# Designing a nanobody against a Lipo-like protein

The target is a Lipo-like protein from Erythrobacteraceae: MHRSYSAMLLAIGLAACSTSSGGGGSTAGHVTLEGTVAYRERIALVPDAVITVQIRDVSLQDAPSVTIASTEFKSEGRQVPIPFSLKYDPAKIEPRRTYSVFARIDDSGGRMLWITDTHNPLPPPGQSIALNLVSANR

The starting nanobody, numbered sequentially like the target, is: QVQLVQSGGGLVQAGGSLRLSCAASVRGFSILQMGWYRQAPGKQRELVADINSGGGTNYADSGKGRFTISRDNAKNTVYLQMNRLKPEDTAVYYCHALVLGRLLDDAWGQGTQVTVSS

In silico complex, binder last:
Amino acid sequence: MHRSYSAMLLAIGLAACSTSSGGGGSTAGHVTLEGTVAYRERIALVPDAVITVQIRDVSLQDAPSVTIASTEFKSEGRQVPIPFSLKYDPAKIEPRRTYSVFARIDDSGGRMLWITDTHNPLPPPGQSIALNLVSANR
Amino acid sequence: QVQLVQSGGGLVQAGGSLRLSCAASVRGFSILQMGWYRQAPGKQRELVADINSGGGTNYADSGKGRFTISRDNAKNTVYLQMNRLKPEDTAVYYCHALVLGRLLDDAWGQGTQVTVSS
Repeated sequence: MHRSYSAMLLAIGLAACSTSSGGGGSTAGHVTLEGTVAYRERIALVPDAVITVQIRDVSLQDAPSVTIASTEFKSEGRQVPIPFSLKYDPAKIEPRRTYSVFARIDDSGGRMLWITDTHNPLPPPGQSIALNLVSANR
Repeated sequence: QVQLVQSGGGLVQAGGSLRLSCAASVRGFSILQMGWYRQAPGKQRELVADINSGGGTNYADSGKGRFTISRDNAKNTVYLQMNRLKPEDTAVYYCHALVLGRLLDDAWGQGTQVTVSS
């Protein structure tokens, strides 16, 4: 049982998946959502910002949405628009449910700077999406 | 779904201190950020301070060094300690939360008057 810790830490864990571009957990047979995150304000993004992009099931109006897939990466000095790539399991996408693409941008200290505030429908496979974020400062 | 109940505030002499409290009543929803805004007569609402769920803080210049925001995660409560108060700090203070429910939502407290007499 203790050898499980070593195997999970050896090459790739959740942390490695979080820091690996284009990959999360088991991705064999996954679909890739390509897109960009941006905001309209003429405010430079700090060079060590953290971007999180998620696909969420928003079908239930009176309940919290449920995360289907997530990716997290650093800006590395880039300015908006910043491209992202998010892999998800198409078996988790049901035709009668509603899915939204959510994103947020934090500074390196974890302060939230930018966030999506509207419904961004998950596009069909092969189609990209451009996300507009608004200031977390209200 | 999320209700914010404020307490604290009132009348204080310049140089004095006040502590504002804001308790959140959540029902399974995640609070991403809580903070304090204020609005003086004839002015626009402005940020005072905010704190995220991980404890990261941000302060507006007007209160930096005098105001401290803190959070008690067990009680879903945020506090604003305001020291060395000035007449310019006179305003209605509003608690705010960014909440992730179905989508992103804002919740606002009822407001509390802070009056600093010279």

All structures and binding effects here are computed, not measured.

## 1. G28S+L98H+L104Y

In the binder's CDR1, G28 grazes target P64. In CDR3, L98 rests on target M112, A136 and R138, and L104 on target I115 and D117. The variant is predicted to be a far worse binder than the starting design, our current lead. No reliable pose emerges. Polar histidine may suit the M112 surface poorly, though no swap is tested alone.

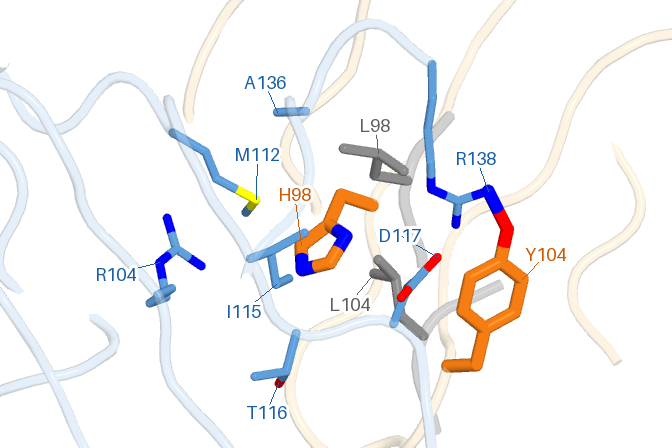
L104Y and L98H near target M112, I115, D117 and R138, with old side chains gray, new ones orange and target residues blue. Dashes in these pictures mark polar contacts in a single prediction; only those that persist from model to model count as bonds in the text.

## 2. G101M+L103F+D106S

In CDR3, the G101 backbone hydrogen-bonds to target S65, L103 touches target H119, and D106 forms a salt bridge with target R138. Together, the swaps hurt predicted binding. M101 keeps the backbone bonds and reaches target A63, while F103 adds target V58. However, the salt bridge disappears, and binder H96 and L98 also leave R138. Releasing that arginine may cost more than the new packing repays.

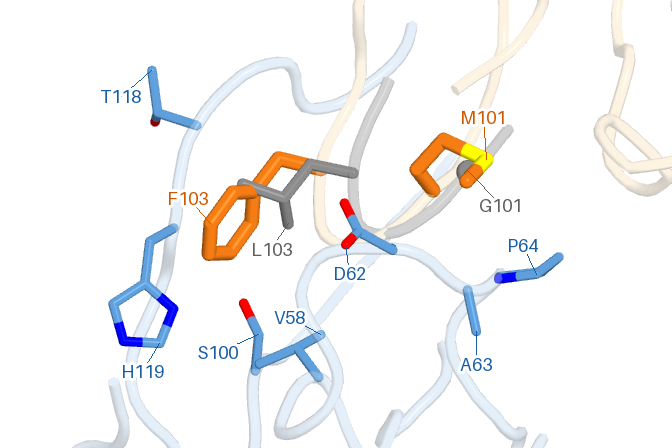
G101M and L103F near target V58, A63 and H119.

## 3. Q33E+L103G+D105F

Q33 in CDR1 lies against target M112. In CDR3, L103 meets target H119, and D105 has no lasting partner. With these swaps, the modelled complex weakens greatly. The binder has no dependable placement, perhaps because a charge arrives beside methionine while glycine removes packing and loosens the loop.

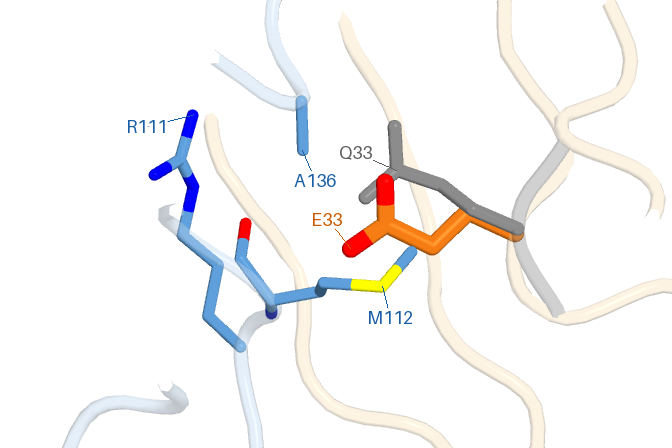
Q33E, overlaid on the lead's pose, near target R111, M112 and A136.

## 4. N58D

N58 in CDR2 sits against target R111. If it becomes aspartate, binding is expected to be poorer. Yet D58 keeps the packing and adds a salt bridge to R111, so the contacts do not explain the loss. In general, pairing charges need not repay the cost of stripping away their water.

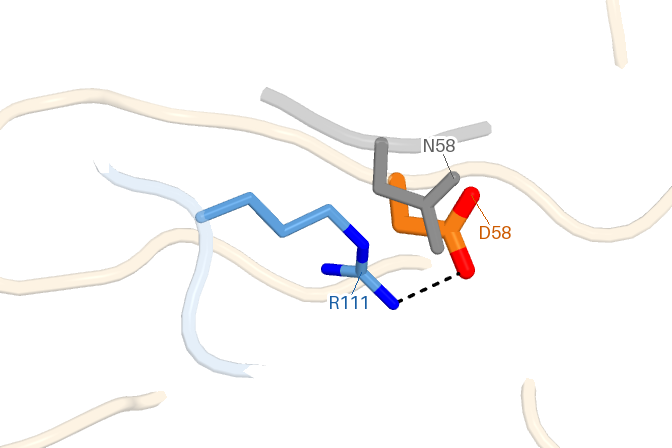
N58D beside target R111.

## 5. D50Y+R102G+D106E

D50 in CDR2 and D106 in CDR3 form salt bridges with target R111 and R138, respectively. R102 in CDR3 touches target V58 and Q61 and hydrogen-bonds to the V58 backbone. This variant is a far worse predicted binder than the current lead. Its pose is uncertain, and disturbing any of these three polar links could be responsible.

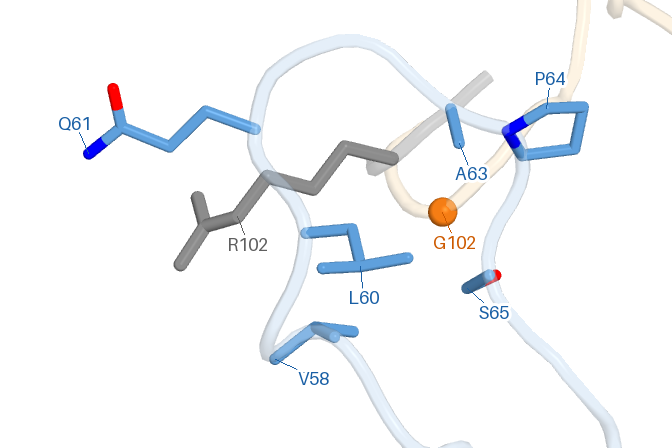
R102G, overlaid on the lead's pose, near target V58, Q61 and S65.

## 6. L32W+D50Q+H96Q

L32 in CDR1 touches target M112, D50 in CDR2 pairs with target R111, and H96 in CDR3 leans on target R138. The combination badly hurts computed binding. No trustworthy complex forms. Tryptophan may crowd M112, and neutral glutamine cannot replace the charge of D50, but the effects cannot be separated.

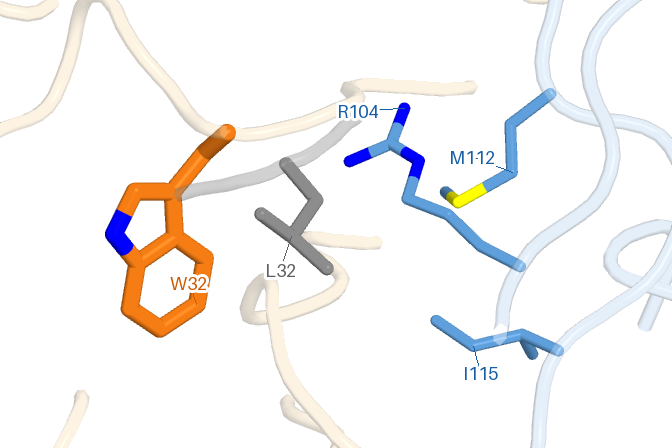
L32W, overlaid on the lead's pose, near target R104, M112 and I115.

## 7. S30D

S30 in CDR1 makes no persistent contact with the target. Owing to this single swap, the predicted complex weakens sharply. The binder no longer settles into a clear pose, a result the contacts leave unexplained.

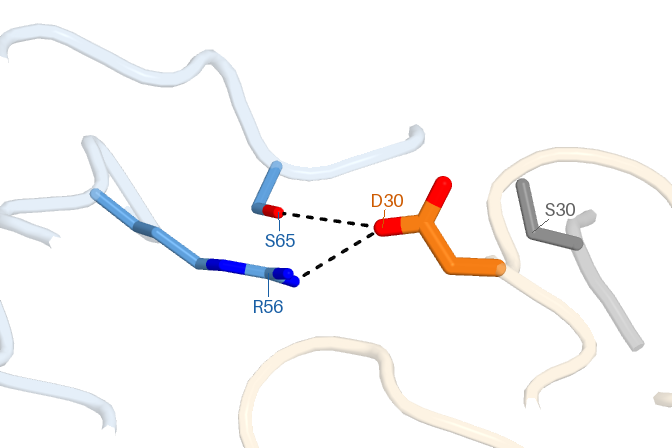
S30D with target R56 and S65.

## 8. D106Q

D106 in CDR3 pairs with target R138. If it becomes glutamine, binding is expected to be much poorer. There is no reliable pose to inspect, but this swap stands alone. Glutamine is longer and uncharged, which suggests that the aspartate's salt bridge is an important anchor.

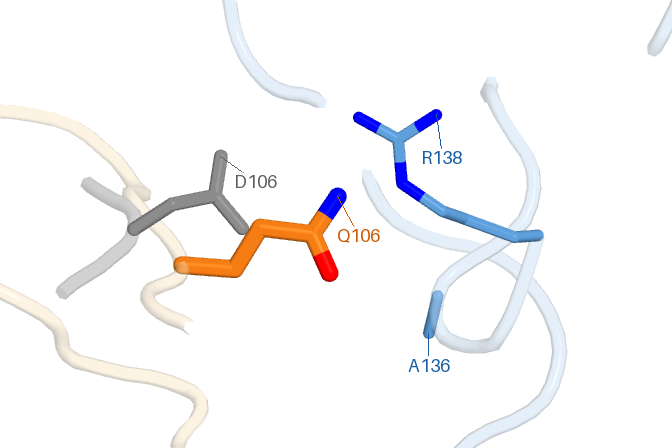
D106Q near target A136 and R138.

## 9. D50E+L98D+L104R

Binder D50 pairs with target R111, while the two CDR3 leucines cover a surface that includes target M112, I115 and A136. The variant is modelled as a far worse binder than the current lead. Its placement is unresolved. Putting charges on a largely nonpolar patch is a plausible cause, although the longer acid at position 50 may also contribute.

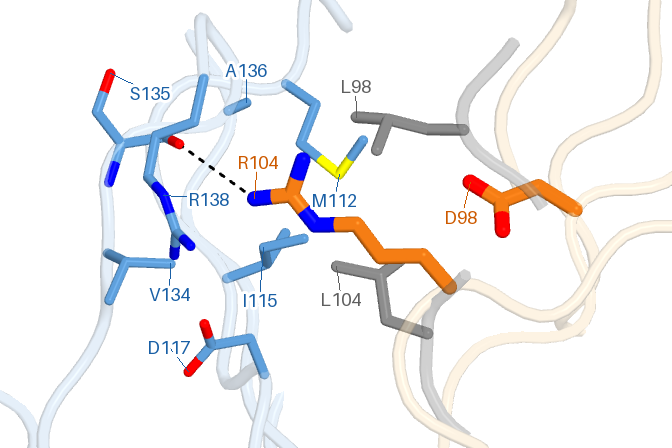
L104R and L98D near target M112, I115, D117 and R138.

## 10. S30D+N58Y+L98F

Binder S30 has no steady partner, N58 touches target R111, and L98 touches target M112, A136 and R138. These swaps help predicted binding, and all three carry forward as the current lead.

Y58 and F98 keep their predecessors' partners, and D30 still has none. Elsewhere, binder Q33 and N52 gain hydrogen bonds to the target backbone at M112 and G109, respectively, and binder D50 adds packing against R111. Broad aromatic rings may fit the arginine and methionine surfaces better, though neither swap can be credited alone. Notice that S30D, very damaging by itself, is tolerated in this company.

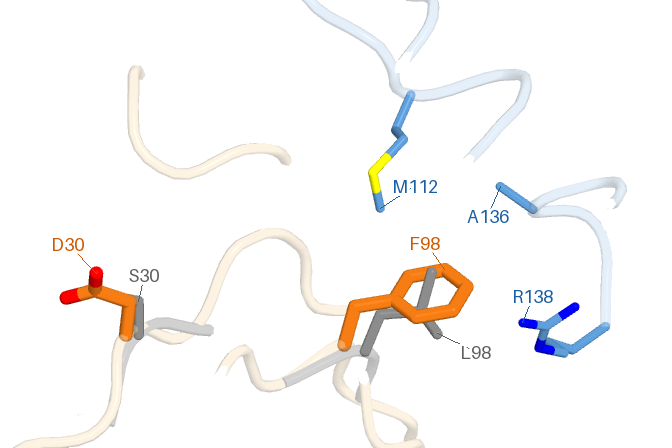
L98F and S30D, with target M112, A136 and R138.

## 11. G28A+Q33H+G101N

In CDR1, G28 brushes target P64 and Q33 bonds to the backbone of target M112. In CDR3, G101 bonds to target S65. With these swaps, the computed complex weakens greatly. No convincing pose results. Histidine may fail to reproduce the glutamine's hydrogen bond, or replacing two glycines may strain the loops.

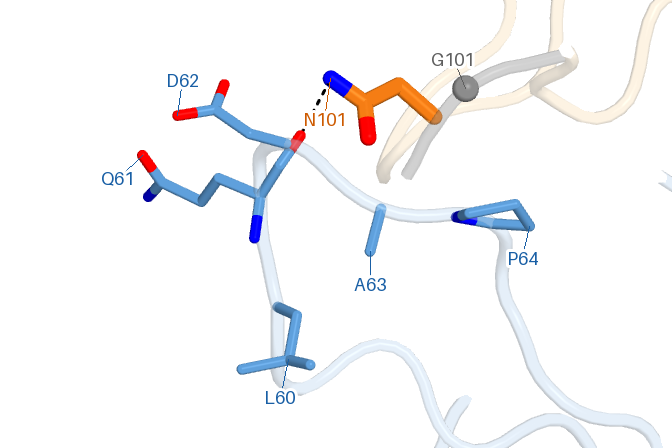
G101N near target L60 through P64.

## 12. F98H+G101S+L103P

Within CDR3, F98 covers target M112, A136 and R138, G101 bonds to target S65, and L103 meets target H119. If these swaps are made, binding is expected to be far poorer. The pose is again uncertain. Histidine at 98 also accompanies the loss in variant 1, hinting that a ring there must be nonpolar, but proline could equally distort the loop.

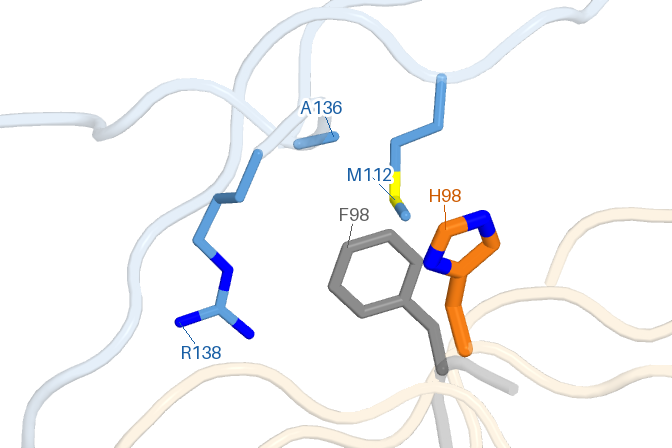
F98H near target M112, A136 and R138.

## 13. F29Y

F29 in CDR1 rests on target A63 and P64. The variant is a better predicted binder than the current lead and replaces it. Y29 stays on P64 and trades the A63 contact for a hydrogen bond to the backbone of target D62. Binder R102 gains a backbone hydrogen bond to target S65, while binder L100 loses target F102. The added hydroxyl probably helps secure this target loop while the ring continues to pack.

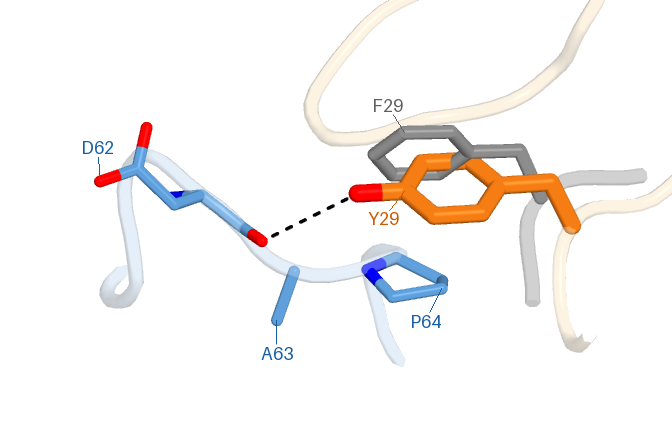
F29Y near target D62, A63 and P64.

## 14. N52L+R102L+L103V

N52 in CDR2 bonds to the target backbone at G109 and G110. In CDR3, R102 engages target V58, Q61 and S65, and L103 touches target T118 and H119. The swaps severely hurt modelled binding. No dependable pose remains, possibly because leucine cannot supply the side-chain hydrogen bonds of asparagine or arginine.

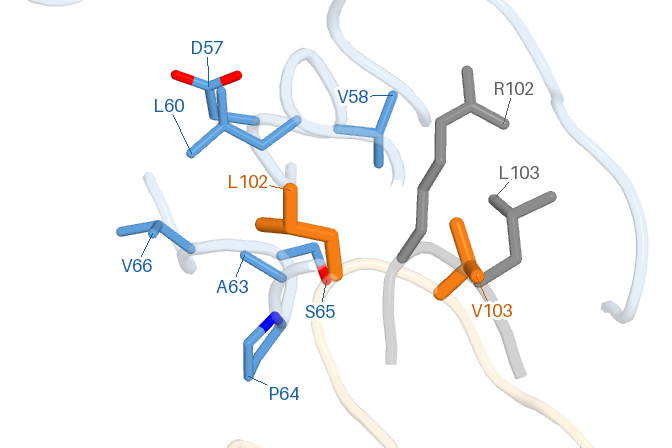
R102L and L103V, overlaid on the lead's pose, near target V58, L60 and S65.

## 15. Y29W+Y58P+R102D

These swaps span all three CDRs: Y29 holds target D62 and P64, Y58 lies on target R111, and R102 engages target V58, Q61 and S65. Owing to the changes, the predicted complex weakens greatly.

The binder shifts. W29 has no stable contact, D102 only skims target D117, and P58 touches target G110 and R111. Binder L32 and Y37 lose target M112 and R138, respectively. Binder D30 gains a salt bridge to target R56 and hydrogen bonds to target S65, apparently too little to compensate.

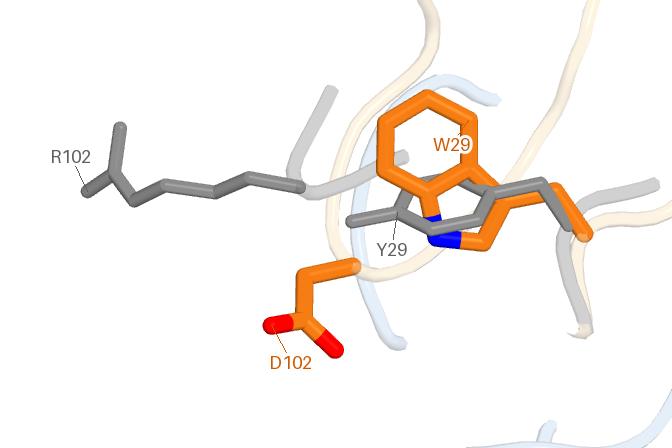
R102D and Y29W, with the earlier binder overlaid on the variant's pose.

## What this target wants from a binder

The best design is variant 13, carrying F29Y+S30D+N58Y+L98F and predicted to bind far better than the start: QVQLVQSGGGLVQAGGSLRLSCAASVRGYDILQMGWYRQAPGKQRELVADINSGGGTYYADSGKGRFTISRDNAKNTVYLQMNRLKPEDTAVYYCHAFVLGRLLDDAWGQGTQVTVSS

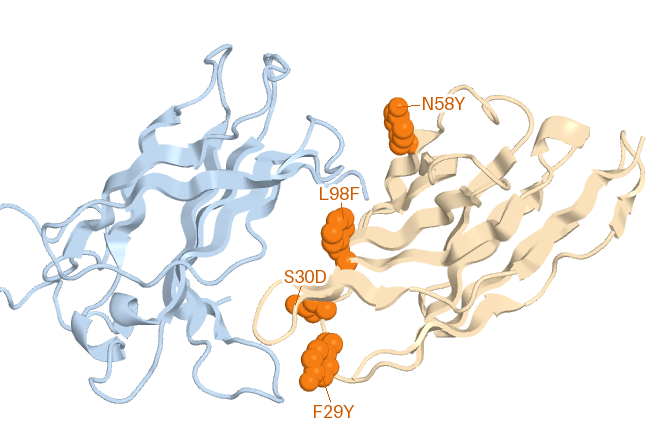
The final complex, with the target pale blue, the binder pale orange and side chains that differ from the start as orange spheres.

The predictions favor nonpolar cover for target M112, I115 and A136, supplied by binder L32, F98 and L104. They also favor an aspartate and aromatic neighbors at each of two target arginines: binder D50 and Y58 at R111, and binder D106, F98 and framework Y37 and W108 at R138.

Exposed target backbone appears to want hydrogen-bonding side chains, here binder Y29, Q33, N52 and R102, while binder G101 pairs with target S65 through its own backbone. Single swaps give the clearest support for tyrosine at 29 and aspartate at 106; most other preferences are inferred from contacts and combined swaps.

The predictions disfavor neutralizing binder D106 or placing aspartate at 58, along with combinations that make position 98 polar or replace D50, Q33 or R102. Aspartate at 30 is tolerated alongside Y58 and F98, but has no demonstrated benefit of its own.